# Mutating a minibinder against a Filimonas lacunae glycosyltransferase

The target was a Glycosyltransferase Family 4 protein from Filimonas lacunae.

Target sequence: MKVAFFAEVLEKDIDGACRTMFQLIDRIDSSLFEFLFVCSTGPATIQGFECVHVPAVTLPVNTSYKMALPGLAQQHLCDRLQAFQPEVIHIATPSLLGNFAMKYALKQHIPVLSIYHTYFISYIDYYLKHIPFLIHSVKQTVTEGQRVFYNQCSLIYVPSETMQTELLNMGVQQCKMKLWQRDIDSTLFSPEKNVLAGMEEQDAQQNWRELANTYFNDLLFLARSQPKVNTSKPLYYEAS

Starting minibinder: SKREKVEEFFKEFLKFVREQFKDDEDLALELEEVLRDLYDEFLNYFEENGDDISDEDVEAFEDAFDIILFLFSFR

Every structure here, and every verdict on whether a mutation strengthened, weakened or maintained binding, was computed rather than measured.

## Trial 1: Ser73Leu

Ser73, in the binder's C-terminal tail, hydrogen-bonded to the backbone of target Pro94, Ser95 and Leu96, while its own backbone bonded to target Asn99. Replacing it with leucine was predicted to be damaging, and the variant could not be placed reliably on the target. Leucine is bulkier and has no hydroxyl, so it probably suited this polar stretch of backbone less well.

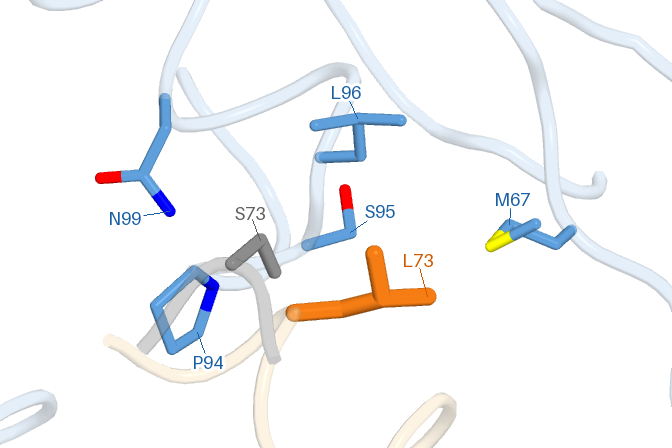
Ser73Leu, with the old side chain in gray, the new one in orange, and target Met67, Pro94, Ser95, Leu96 and Asn99 in blue. The close-ups each come from a single predicted structure, whose polar contacts are dashed; a bond that most other predictions lack is treated as absent in the text.

## Trial 2: Phe9Tyr

This mutation added a hydroxyl to Phe9, a residue in the binder's first helix that rested against target Val61. The variant came out behind in the prediction, with no dependable binding arrangement. A polar group may have been hard to accommodate beside valine, whose side chain offers no hydrogen bond.

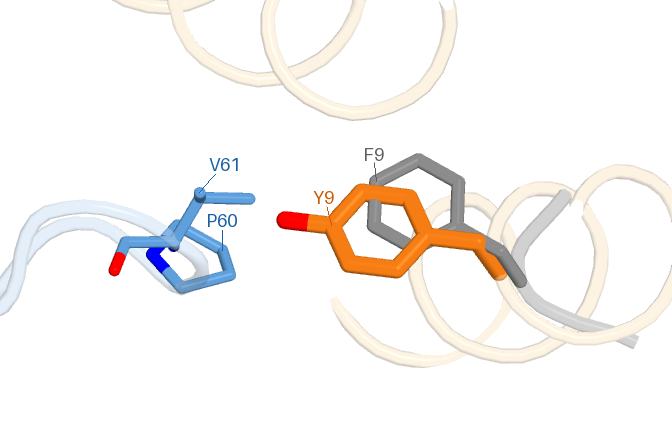
Phe9Tyr, superimposed on the earlier design's pose, near target Pro60 and Val61.

## Trial 3: Phe42His

In the binder's second helix, Phe42 lay against target Phe133 and Leu134. Histidine here was predicted to be damaging and left the binder's placement uncertain. Its smaller, more polar ring was probably a poorer partner for these greasy side chains.

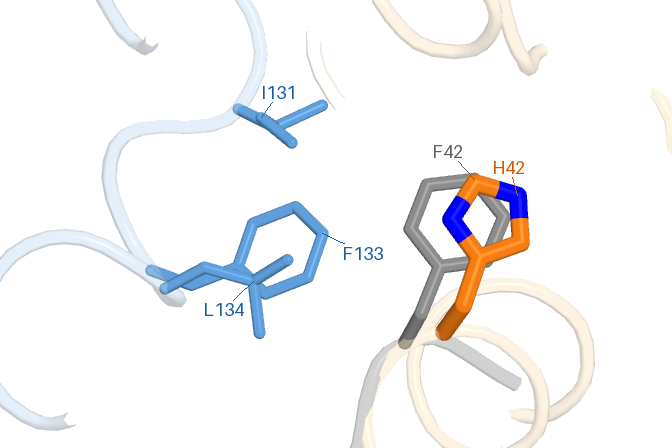
Phe42His, overlaid on the earlier design's pose, with target Ile131, Phe133 and Leu134.

## Trial 4: Glu41Tyr

The neighboring binder residue, Glu41, touched target Leu134 and hydrogen-bonded to target Ser137. With tyrosine in its place, the design fell behind in the prediction. No trustworthy complex emerged, but the large, rigid ring may have been unable to reproduce the geometry of the flexible glutamate.

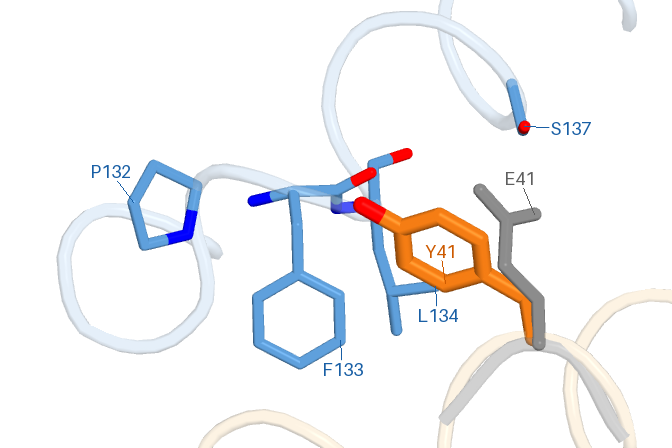
Glu41Tyr, placed on the earlier design's pose, beside target Pro132, Phe133, Leu134 and Ser137.

## Trial 5: Glu62Tyr

Glu62, in the binder's third helix, leaned on target Val61. Changing it to tyrosine was predicted to be damaging, and the binding mode became unclear. An aromatic ring can make a reasonable neighbor for valine, so the original contact did not explain the result.

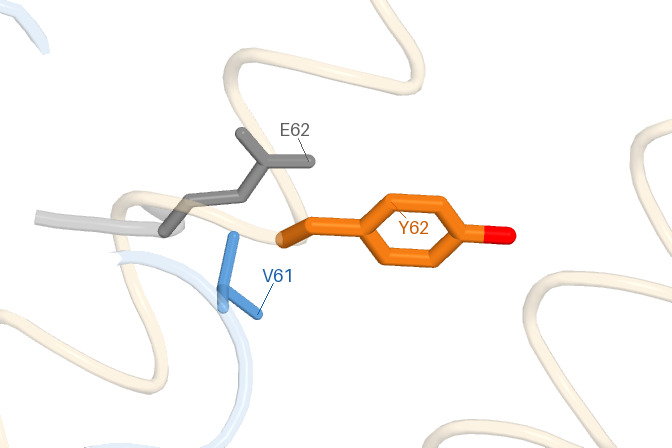
Glu62Tyr next to target Val61.

## Trial 6: Leu69Met

The binder's Leu69, also in the third helix, nestled among target Leu59, Pro60 and Met67. A methionine there came out behind in the prediction and gave no convincing pose. Both residues are hydrophobic, which suggests that leucine's branched shape fitted this patch better than a longer, more flexible chain.

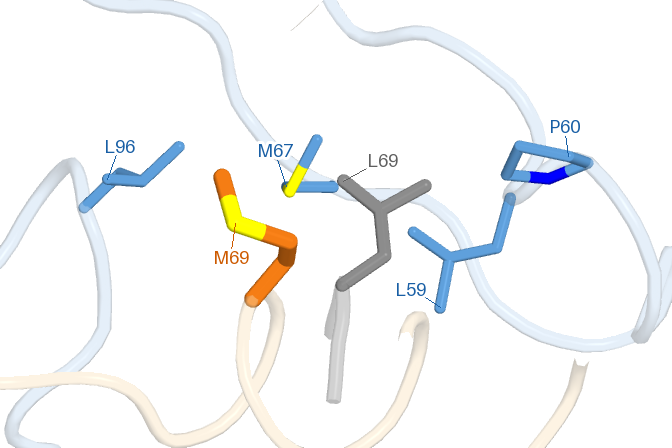
Leu69Met among target Leu59, Pro60, Met67 and Leu96.

## Trial 7: Phe13Lys

Phe13, in the binder's first helix, sat against target Pro60. Its mutation to lysine was predicted to be damaging, with no well-defined complex to inspect. Aromatic faces pair well with proline rings, and a flexible, charged side chain was probably a poor substitute.

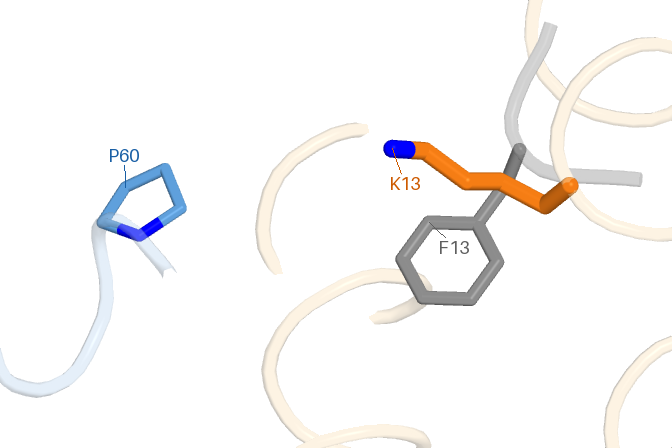
Phe13Lys beside target Pro60.

## Trial 8: Asp57Ile

Early in the binder's third helix, Asp57 contacted target Ile131. Isoleucine was predicted to be tolerated but brought no clear gain, so the starting sequence remained the working design.

The new side chain found no consistent partner on the target, and the binder shifted. Binder Glu41 traded its contacts with target Leu134 and Ser137 for Phe133, and binder Leu38 lost target Val138. Meanwhile, binder Phe70 and Leu71 reached target Tyr65 and Tyr127, respectively. These gains and losses may have roughly canceled.

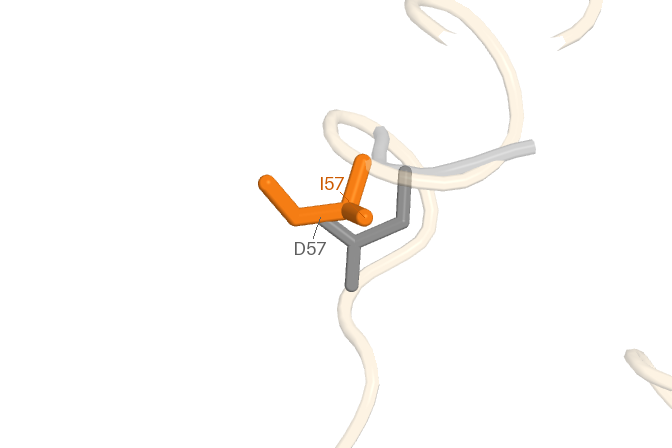
Asp57Ile, with the old binder superimposed on the new pose and no target residue near enough to draw.

## Trial 9: Asp66Phe

Asp66, in the binder's third helix, touched target Leu59 and Val61 and hydrogen-bonded to the backbone of target Val61 and Asn62. Swapping it for phenylalanine came out about even in the prediction, and the mutation was not kept.

The ring met target Leu59, Pro60 and Met67 in an altered pose. Binder Phe9, Phe13 and Phe16 lost their contacts at target Pro60 and Val61, with Phe16 moving to target Leu69. Binder Asp23 gained a hydrogen bond to target Gln74, and binder Asp24 a salt bridge to target Lys103. One set of interactions seems to have compensated for another.

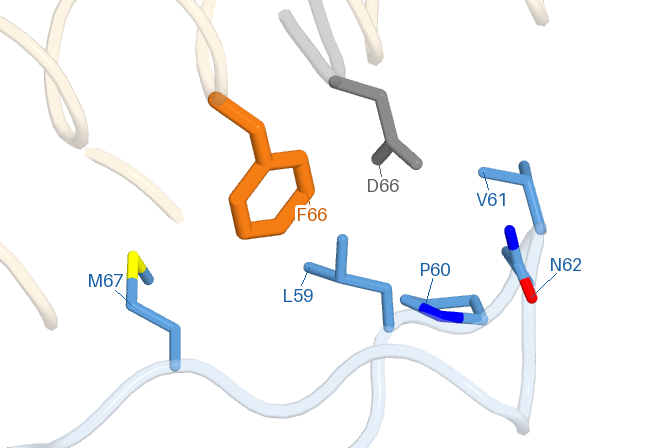
Asp66Phe with target Leu59, Pro60, Val61, Asn62 and Met67.

## Trial 10: Arg75Leu

The binder's C-terminal residue, Arg75, only grazed target Asn99, Thr141 and Gly145. Leucine at this position was predicted to be damaging, and no reliable pose was found. Such faint contacts explained little, though the tail may have benefited from a charged, water-friendly tip.

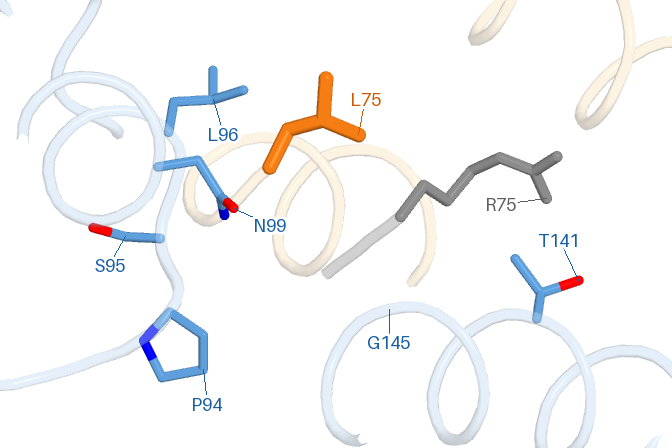
Arg75Leu, overlaid on the earlier design's pose, with target residues including Asn99, Thr141 and Gly145.

## Trial 11: Phe21Trp

Phe21, in the binder's first helix, covered a hydrophobic patch formed by target Met67, Leu69 and Leu96. Enlarging it to tryptophan put the design behind in the prediction and left its position on the target in doubt. The bigger ring system may have crowded a site suited to phenylalanine.

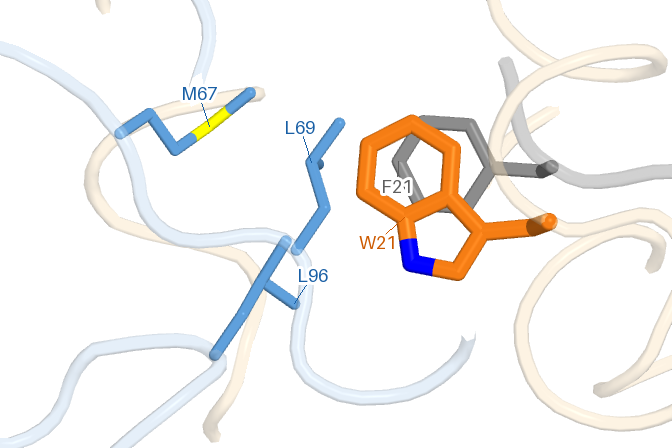
Phe21Trp beside target Met67, Leu69 and Leu96.

## Trial 12: Glu62Leu

This trial returned to binder Glu62, beside target Val61, and substituted leucine. The mutation was predicted to be damaging, without a credible bound arrangement. Since aromatic and aliphatic replacements both fared poorly, glutamate's charge or polarity may have mattered in a way its contact with valine did not reveal.

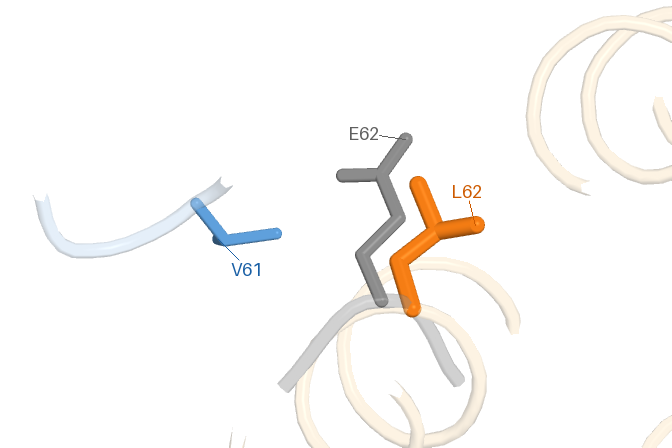
Glu62Leu, superimposed on the earlier design's pose, near target Val61.

## Trial 13: Asp57Gln

Binder Asp57, the third-helix residue touching target Ile131, was changed to glutamine. The variant came out far ahead in the prediction and became the working design.

Gln57 kept the contact with target Ile131, settled against target His130 and hydrogen-bonded to that histidine's backbone. Glutamine reaches farther than aspartate and can donate a hydrogen bond, which plausibly explains the gain. Removing the charge alone seemed insufficient, because isoleucine had done that without benefit. In the tail, binder Ser73 gained a contact with target Gly145 while losing its packing against Ser95 and Leu96 and its backbone bond to Asn99.

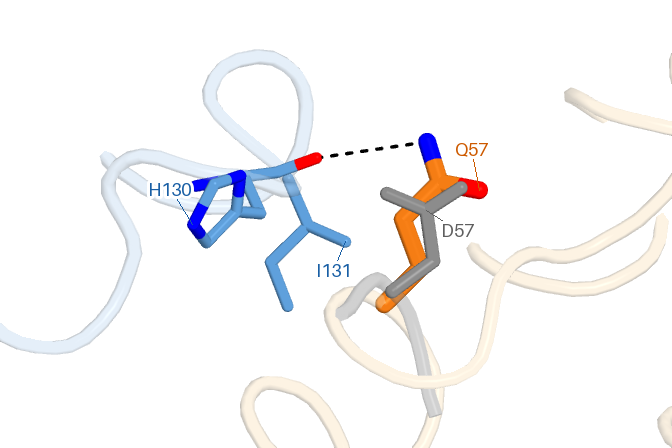
Asp57Gln with target His130 and Ile131.

## Trial 14: Leu71Phe

Late in the binder's third helix, Leu71 contacted target Phe120 and Val142. Phenylalanine was predicted to be tolerated, roughly matching the working design, and was not carried forward. The ring retained target Val142 but not Phe120, and binder Ser73 lost its hydrogen bond to the backbone of target Pro94. The site apparently accepted a larger hydrophobic residue without rewarding it.

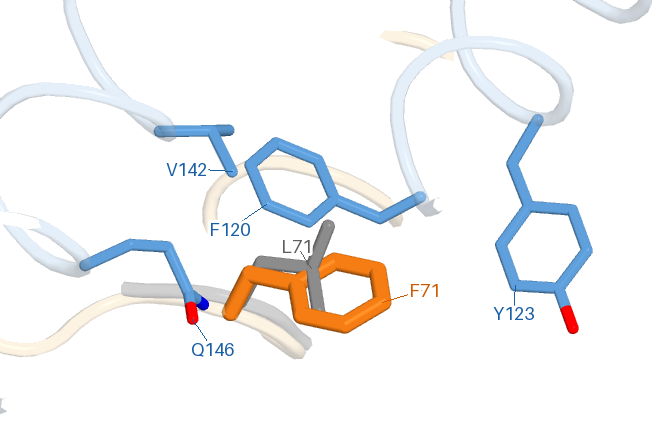
Leu71Phe near target Phe120, Tyr123, Val142 and Gln146.

## Trial 15: Phe74Pro

Binder Phe74 had originally sat among target Pro94, Phe120, Val142, Gly145 and Gln146, but in the working design this tail residue lay against target Asn99. Mutating it to proline was predicted to be advantageous, and the change joined Asp57Gln in the working design.

Pro74 still touched target Asn99, so the differences lay elsewhere. Binder Ser73 exchanged its hydrogen bond to the backbone of target Pro94 for one to that of Gly145. Binder Arg75 came against target Glu144, and binder Leu27 reached target Leu96. Proline restricts the backbone and may have steadied the tail in a shape that favored these contacts.

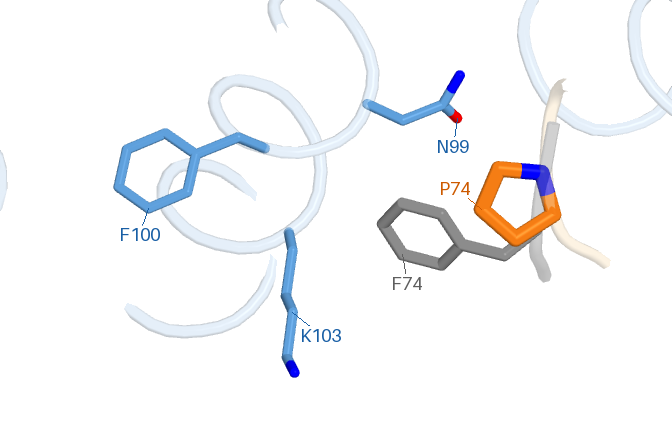
Phe74Pro beside target Asn99, Phe100 and Lys103.

## Trial 16: Asp63Leu

Asp63, in the binder's third helix, made only glancing contact with target Val61 and Tyr127. A leucine there came out level in the prediction and was not adopted. It brushed the same residues just as lightly, probably sitting too far out for its hydrophobic surface to help.

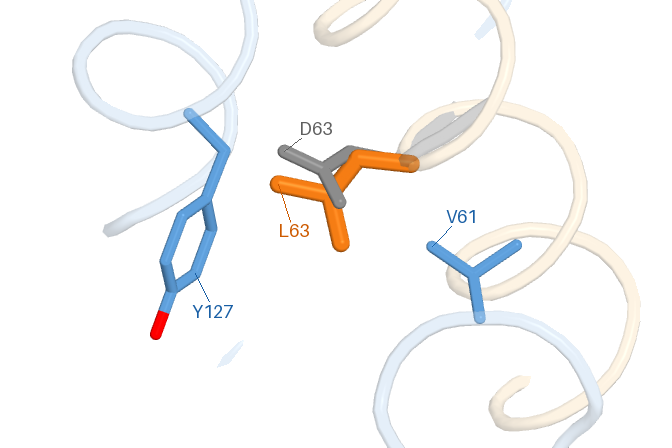
Asp63Leu with target Val61 and Tyr127.

## Trial 17: Arg75Lys

In the working design, binder Arg75 rested against target Glu144 and formed a salt bridge with it. Lysine was predicted to be tolerated, with no clear advantage, so arginine stayed. Lys75 preserved both interactions, suggesting that either positive side chain would serve. That fitted the earlier setback with leucine, although the tail had different contacts then.

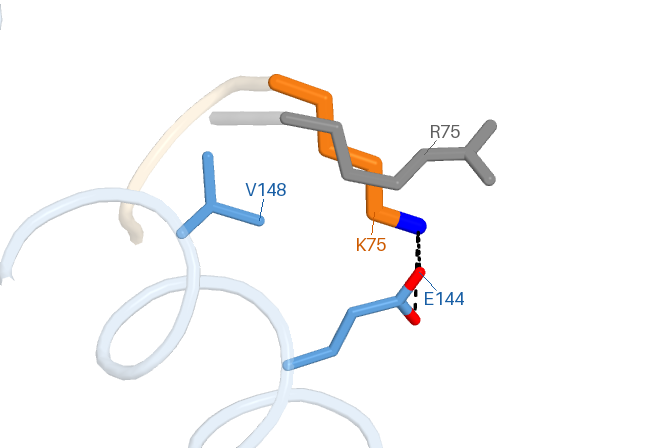
Arg75Lys near target Glu144 and Val148.

## Trial 18: Glu56Asp

Glu56, in the binder's third helix, lay against target His130. Shortening it to aspartate was predicted to be neutral, and the working design was left unchanged. Asp56 kept the charge and still reached the histidine, so the exact length seemed to matter little.

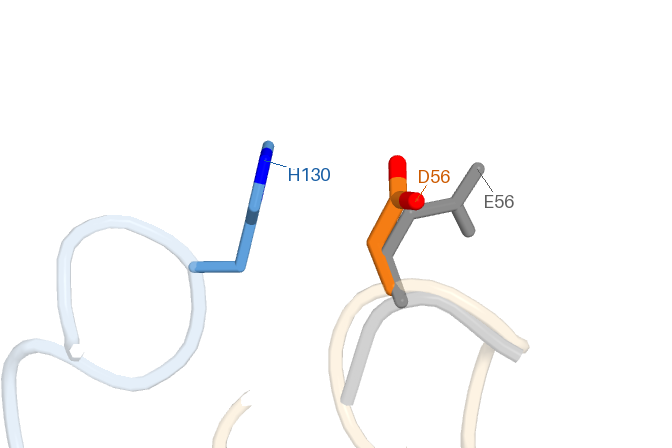
Glu56Asp beside target His130.

## The resulting design

The best design overall carried Asp57Gln and Phe74Pro. It came out far ahead of the starting sequence in the prediction, with a confidently modelled interface.

Final sequence: SKREKVEEFFKEFLKFVREQFKDDEDLALELEEVLRDLYDEFLNYFEENGDDISDEQVEAFEDAFDIILFLFSPR

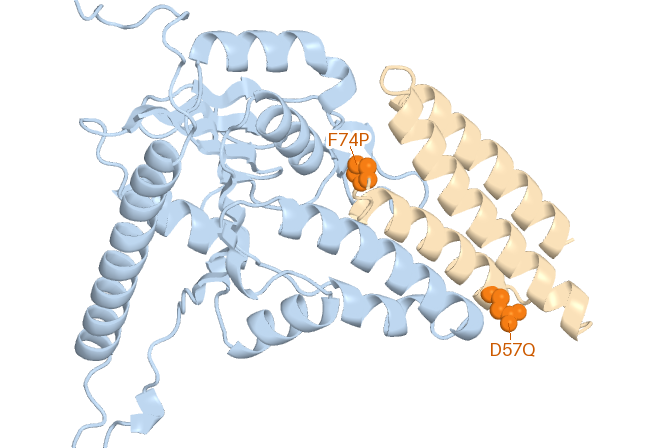
The whole final complex, with the target in pale blue, the binder in pale orange, and the side chains from Asp57Gln and Phe74Pro as orange spheres.

## What this target wants from a binder

The predictions favored a broad hydrophobic interface with closely matched shapes. Binder Phe9, Phe13, Phe16 and Leu69 gathered around target Leu59, Pro60 and Val61, while binder Phe21 met target Leu69 and Leu96. Binder Leu38, Phe42, Tyr45 and Phe46 covered the patch around target Phe133 and Leu134, although only Phe42 was tested in that group. Binder position 71 accepted either leucine or phenylalanine.

Around these patches, the predictions favored well-placed polar groups, above all a glutamine at binder position 57 that reached the backbone of target His130. Glutamate was preferred to the alternatives tried at binder positions 41 and 62. The binder's tail fared best with serine at 73, proline at 74 and a positive residue at 75 facing target Glu144. Binder positions 56 and 63 tolerated the changes tried, as did 66 with a shift in pose.

The predictions argued against making the binder's Phe9, Phe13 or Phe42 more polar, enlarging its Phe21, or giving up the branched shape of its Leu69. They also offered no support for simply making the binder greasier: no replacement of a polar residue with an aliphatic or aromatic one improved predicted binding.